A phenylalanine on a strand of a lipoate-protein ligase from an unclassified Arthrobacter offers a greasy ring in a neighborhood rich in acidic side chains. This site is the target of a 91-residue minibinder. Every structure and outcome here is a model's prediction, and no binding has been measured.

Target sequence: MTSSMAFEQPDPLLHGEYKVHGGKLVVVDLDVVDGQFAHVSLSGDFFLEPDEALQDINRALTGLPESSTPAEISAAVSAALPADAVLFGFSADAVAVAVRRALSKASGGRTTSGRSSRRRSFPPTSM

Starting binder: QNPYLNKYHKVEATVDGYTFRIFYNDYGPAAAKITKDGKNYYASSDEDYATSNSPEYEENRVDLKFTVVDGIFTATVEIDGKTITVTKEVQ

Computed backbone of the complex, before any changes:
């Protein structure tokens, strides 16, 4: 069998980081598409056993509503993990914080000048 | 990106019927899950923050010490009243 199914994905636009006191850095990169998390990538300098569960966490977060609370995000992470999983240096709650931080910084460093319609929010973007 | 994000080394070995799964990185502590006869033990070299879904995690903690010298990993654990040493050539 010689077929290749590999796809190159653009880097996600939203980025959040969190390090719990005494812990390790947790990094989440993601997009929001149709009001849902997409292209979720969890990383950091923590350890996770089993290490295959990292992809299970990414899948569990994908498709969650943008409005998901930290508690809902944390519960989804915990439900994706095996019962005997060990998280060294982070937690499901730490992942939730990183996700919410990514969403709080929705404009990713590019700015444009020009006319825009603003209703009741302030993520002004300028270049 | 930081080139060390999600980077750690795994050492797997079986000694005296204990199956060791040990994790370490070049700039941080080591952590381990050790299994014998269906019982799990958990170790960390510096007591950094950890969590687990397993209710047995806190009851089955053991001490671990380790070195990596010239590509040789050596860890020592005190478990079930015994001192067990794991040695393995690592990349």
């Amino acid at each position: 069998m010689t077929s290749s199914m590999a796809f190159e994905q653009p880097d996600p636009l939203l980025h959040g980081e969190y390090k719990v006191h005494g812990g390790k850095l947790v990094v989440v990169d993601l997009d929001v598409v149709d009001g849902q998390f997409a292209h979720v990538s969890l990383s950091g300098d923590f350890f996770l056993e089993p290490d295959e569960a990292l992809q299970d966490i990414n899948r569990a977060l994908t498709g969650l509503p943008e409005s998901s609370t930290p508690a809902e995000i944390s519960a989804a992470v915990s439900a994706a993990l095996p019962a005997d999983a060990v998280l060294f240096g982070f937690s499901a709650d730490a992942v939730a914080v990183a996700v919410r931080r990514a969403l709080s910084k929705a404009s990713g460093g590019r700015t444009t000048s020009g006319r825009s319609s603003r209703r009741r929010s302030f993520p002004p973007t300028s270049m | 990106q930081n080139p060390y994000l999600n980077k750690y080394h795994k050492v797997e070995a079986t000694v005296d019927g204990y199956t060791f799964r040990i994790f370490y990185n070049d700039y941080g502590p080591a952590a381990a899950k050790i299994t014998k006869d269906g019982k799990n033990y958990y170790a960390s070299s510096d007591e950094d923050y950890a969590t687990s879904n397993s209710p047995e995690y806190e009851e089955n903690r053991v001490d671990l010490k380790f070195t990596v010298v010239d590509g040789i990993f050596t860890a020592t654990v005190e478990i079930d009243g015994k001192t067990i040493t794991v040695t393995k050539e690592v990349q």

That phenylalanine is F47. Mutated residues always belong to the binder, and the partners they touch to the target. Each mutant is compared with the parent, the best design so far.

Problem: K10, on the binder's first strand, forms a salt bridge with target D51. What does K10R do?

Solution: The mutant ranks level with the parent, which stays. Arginine reaches E49 as well as D51, but either positive side chain seems to serve.

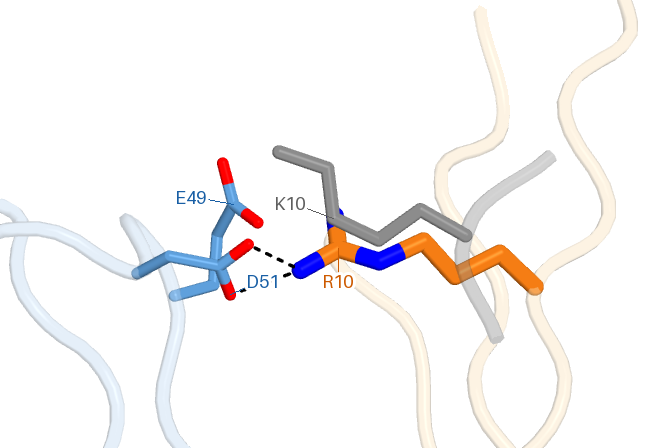
K10R beside target E49 and D51, with the old side chain gray, the new one orange and target residues blue, as in all close-ups. In every panel, a dashed line is a polar contact in that particular model; a bond that most other predictions lack is treated as absent in the text.

Problem: Loop residue Y8 rests on F47 and hydrogen-bonds to the L48 backbone. How does Y8Q fare?

Solution: It ranks better and becomes the parent. The binder shifts, and Q8 lies against D45 and F47 while bonding to the F46 backbone. Binder N25 and Y27 gain hydrogen bonds to target K24. The slimmer amide may allow a closer fit.

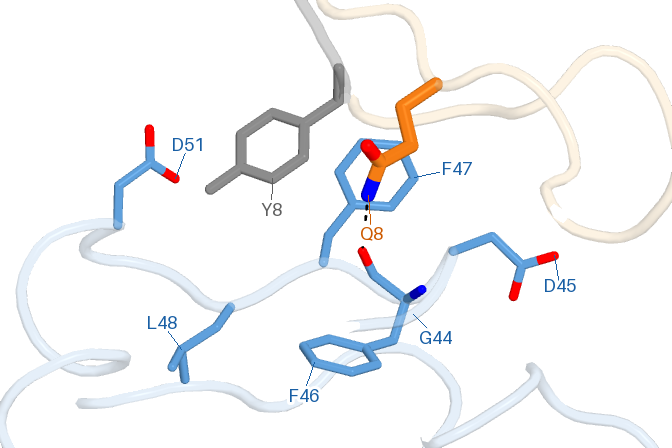
Y8Q with target D45, F46, F47 and L48.

Problem: H9 grazes F47, strand residue N25 bonds to K24 and the D45 backbone, and A50 leans on F88. What follows from H9F, N25M and A50L together?

Solution: The mutant ranks far worse, and the model cannot place it reliably. Lost hydrogen bonds or added bulk could be responsible.

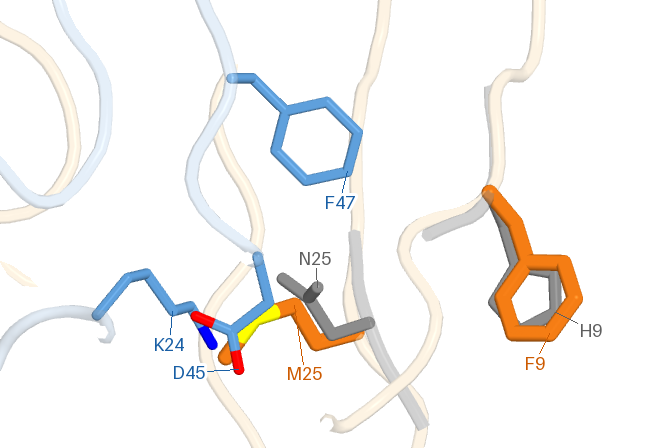
N25M and H9F overlaid on the parent's pose, near target K24, D45 and F47.

Problem: A31, on the third strand, touches F88. What about A31I?

Solution: This is a far poorer predicted binder, with no dependable placement. Isoleucine suits aromatic neighbors chemically, but probably lacks room here.

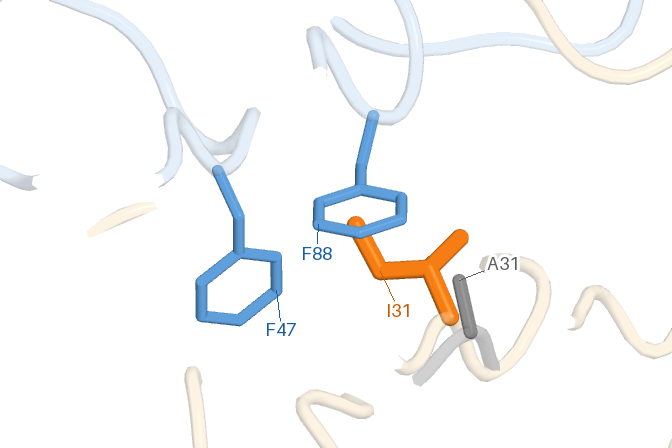
A31I overlaid on the parent's pose, beside target F47 and F88.

Problem: Loop residue N6 lies against D45 and bonds to it through its backbone. Does N6Y matter?

Solution: The ranking hardly moves, and the parent stays. Y6 has no lasting contact, but binder N2 and Y4 pick up S43, G44 and V27, perhaps compensating.

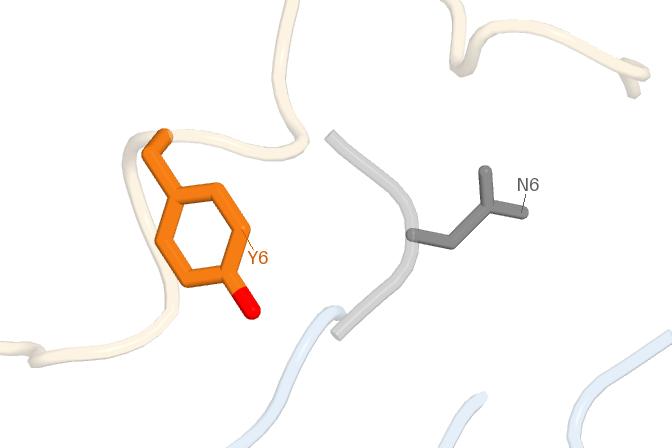
N6Y with the parent overlaid on the new pose and no target residue close enough to draw.

Problem: R21, on the second strand, pairs with E49. What does R21E do?

Solution: It comes out behind in the prediction, and its position on the target is uncertain. A carboxylate facing another carboxylate likely turns attraction into repulsion.

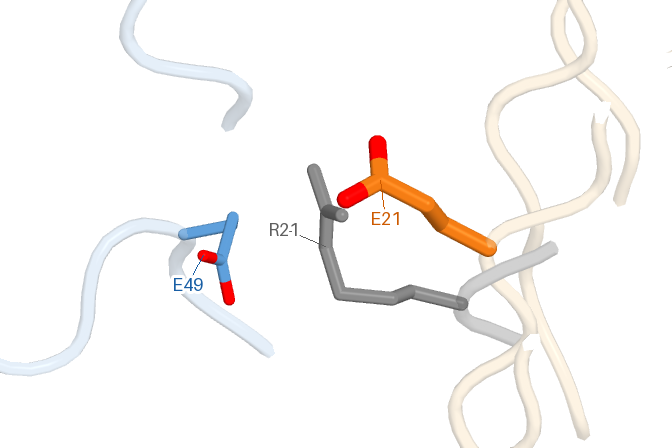
R21E beside target E49.

Problem: N25 bonds to K24 and D45, D46 skims G22, and S54 makes a backbone bond with A83. How do N25T, D46L and S54G fare?

Solution: They rank far worse, leaving no convincing complex. Shortening the side chain at 25 and loosening a loop with glycine are possible causes, though neither is isolated.

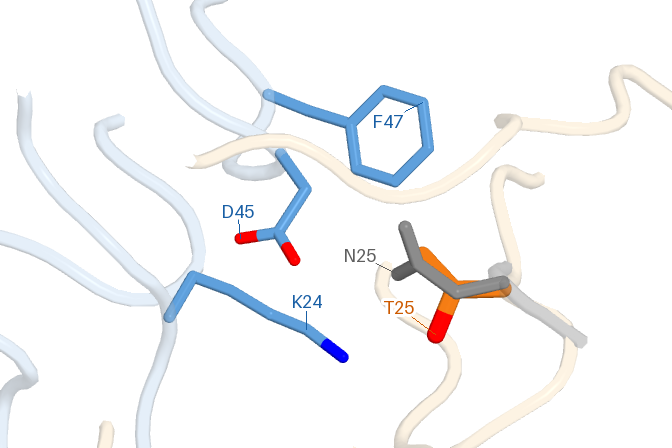
N25T overlaid on the parent's pose, near target K24, D45 and F47.

Problem: Y4 has no regular partner, N25 bonds to K24 and D45, and S52 bonds to the A85 backbone and touches V86. What of Y4V, N25M and S52N?

Solution: The mutant is a poorer predicted binder. In a shifted pose, V4 stays free, M25 keeps only F47, and N52 just brushes S91. The missing hydrogen bonds plausibly contribute.

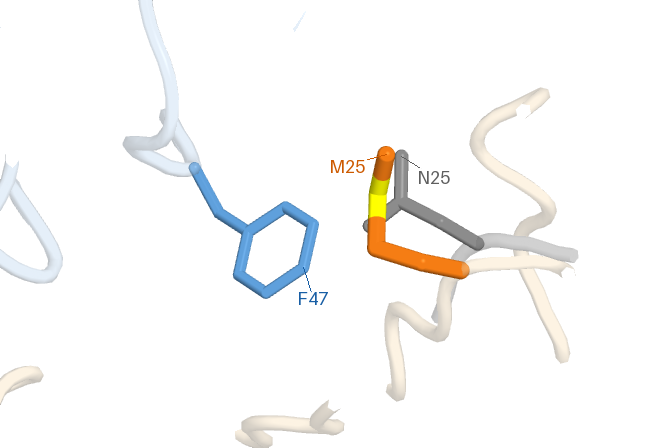
N25M beside target F47, with the parent overlaid on the new pose.

Problem: H9 grazes F47, K10 touches F47 and pairs with D51, and F23 covers F47, E49 and F88. What happens with H9L, K10V and F23W?

Solution: The combination ranks worse. L9 and V10 fall out of contact, while W23 keeps the aromatic rings but loses E49. The broken salt bridge is a reasonable suspect.

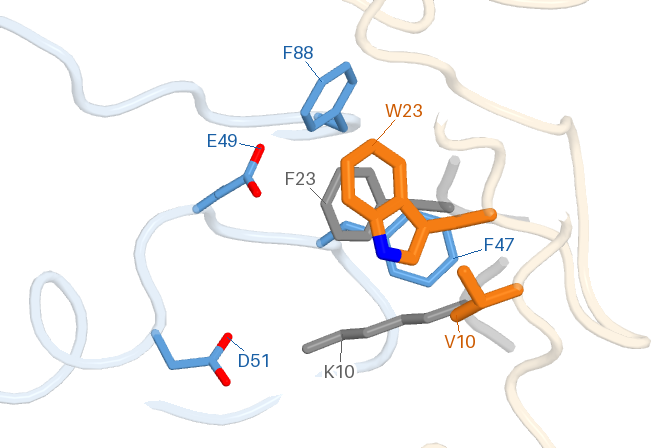
F23W and K10V with target F47, E49, D51 and F88.

Problem: Q8 meets D45, F46 and F47, A31 touches F88, and Y49 lies across K24, F88 and G89. Where do Q8Y, A31V and Y49S land?

Solution: They come out far behind in the prediction, without a trustworthy pose. The mutant undoes the earlier gain, adds a branched residue at 31 and removes a broad ring, and each could hurt.

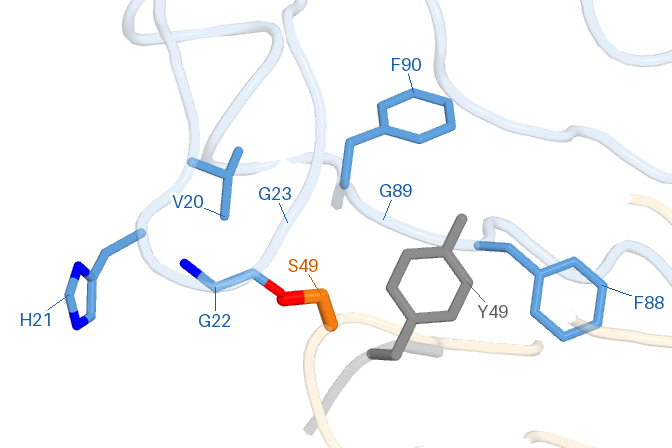
Y49S with target V20 to G23 and F88 to F90.

Problem: Y42, on the fourth strand, sits against V86. What is the effect of Y42D?

Solution: The mutant ranks far worse and finds no reliable position. Aspartate cannot cover a valine as a ring does, and burying its charge is probably costly.

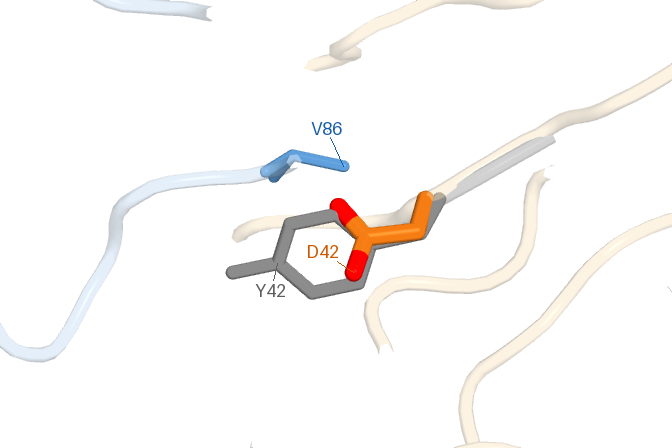
Y42D overlaid on the parent's pose, beside target V86.

Problem: L5 touches D45, F23 covers F47, E49 and F88, and P29 skims G22 and K24. How do L5Y, F23A and P29D fare?

Solution: This far better predicted binder becomes the parent. Y5 lies on V27 and G44, A23 touches F47, and D29 meets F47 and pairs with K24. The binder shifts, adding salt bridges from R21 to target D51 and E52. Shrinking residue 23 may let the sheet settle, but the credit cannot be divided.

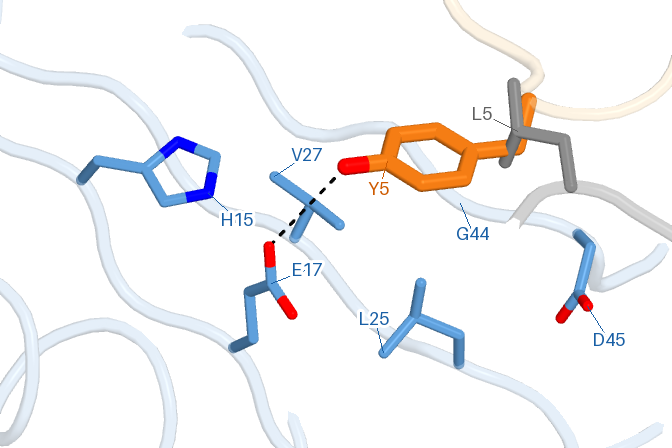
L5Y with target L25, V27, G44 and D45.

Problem: N6 brushes G44 and D45, A31 touches F47 and F88, and K33 meets E49 and pairs with D84. What do N6Y, A31P and K33H do?

Solution: They rank far worse. Y6 rests on D45 and P31 keeps both rings, but H33 scarcely reaches its partners, and binder R21 loses D51 and E52. Lost charge and a proline within a strand may both count.

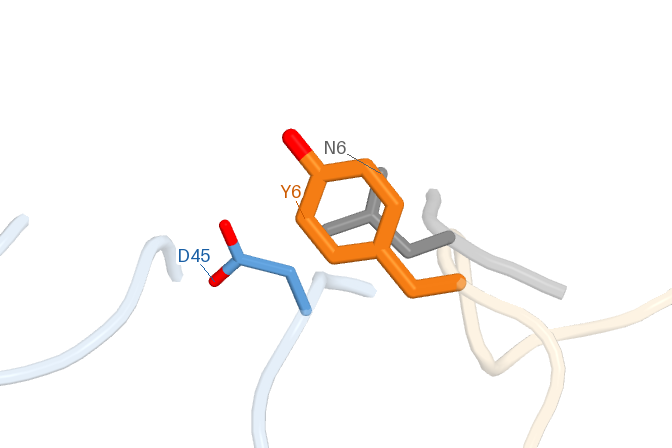
N6Y beside target D45.

Problem: Loop residue S52 bonds to the A85 backbone and touches V86. What about S52A?

Solution: It comes out behind in the prediction. A52 loses contact and the binder shifts, giving up the Y49 backbone bond to target G89 and the R21 bridges to D51 and E52. The hydroxyl probably holds this loop in register.

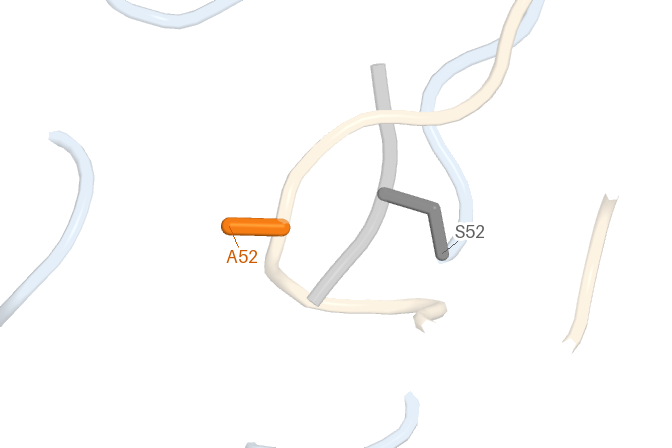
S52A with the parent overlaid on the new pose and no target residue close enough to draw.

Problem: Y5 lies on V27 and G44, A30 grazes F47, and N40 grazes D84. What follows from Y5H, A30L and N40E?

Solution: The result is a far poorer predicted binder. H5 bonds to the G44 backbone but loses V27, L30 adds little, and E40 sits near D84. Repulsion between those acids may contribute.

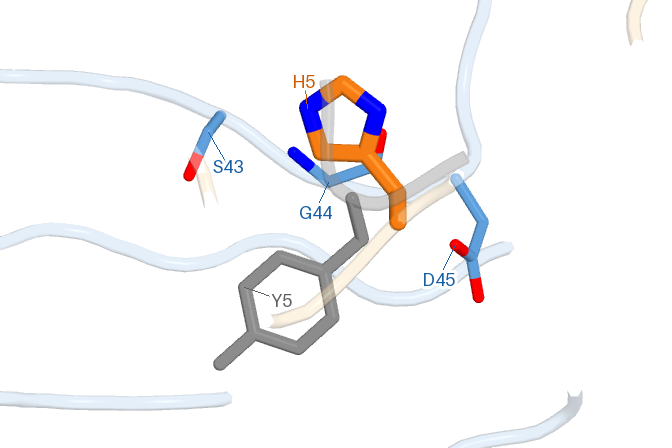
Y5H near target S43, G44 and D45, with the parent overlaid on the new pose.

Problem: D29 pairs with K24 and touches F47, S54 meets A83 and D84, and V69 has no regular partner. How do D29Q, S54V and V69K fare?

Solution: The mutant ranks better and becomes the parent. Q29 bonds to D45 and keeps F47, V54 settles on V86, and K69 stays free. The pose shifts, with binder K33 gaining V86 and Y42 gaining F88. Better nonpolar cover may outweigh the salt bridges lost to K24, D51, E52 and D84.

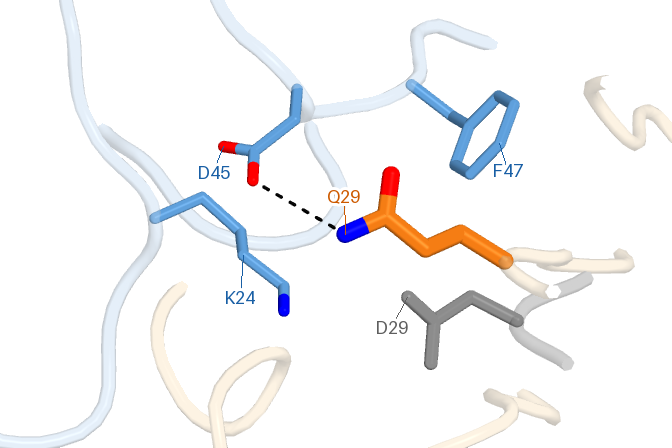
D29Q with target K24, D45 and F47.

Problem: A31 touches F47 and F88. What does A31P do alone?

Solution: It ranks far worse. P31 still meets both rings, but binder Q29 loses F47 and its bond to D45, and binder D46 loses K24. Proline lacks a backbone NH and likely distorts the strand.

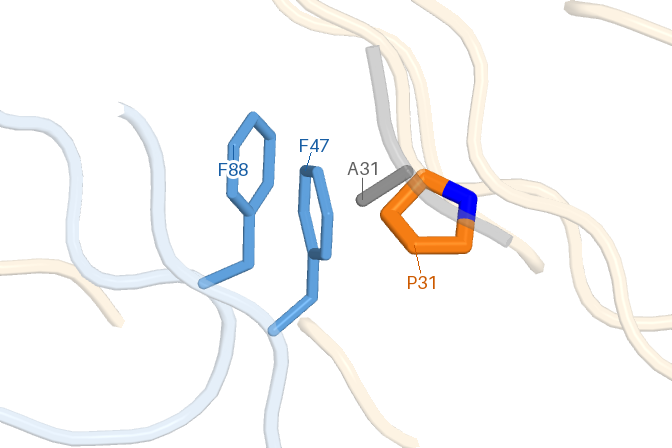
A31P beside target F47 and F88.

The best design carries L5Y, Y8Q, F23A, P29Q, S54V and V69K. It ranks far better than the start, and its interface is predicted with confidence.

Final binder: QNPYYNKQHKVEATVDGYTFRIAYNDYGQAAAKITKDGKNYYASSDEDYATSNVPEYEENRVDLKFTVKDGIFTATVEIDGKTITVTKEVQ

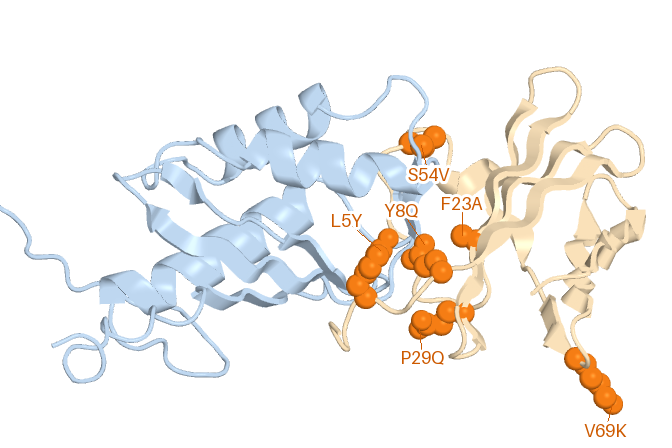
The final complex, with the target pale blue, the binder pale orange and side chains that differ from the start as orange spheres.

The predictions favor a close fit over target F47, F88 and V86. On the binder, that means alanine at 31, and probably at 23, surrounded by the rings of Y42, Y49 and Y57, with V54 alongside. Glutamines at 8 and 29 touch F47 while hydrogen-bonding to target F46 and D45.

Around this core, the model favors positive side chains at binder 10 and 21 facing target D51 and E49, while binder D46 and D48 meet target K24 and K19. Binder T51, S52 and N53 hydrogen-bond along the target backbone from A85 to F90, with serine preferred at 52. The changes to avoid are branched residues or proline at 31, acid at 21 or 42, and loss of the hydroxyl at 52.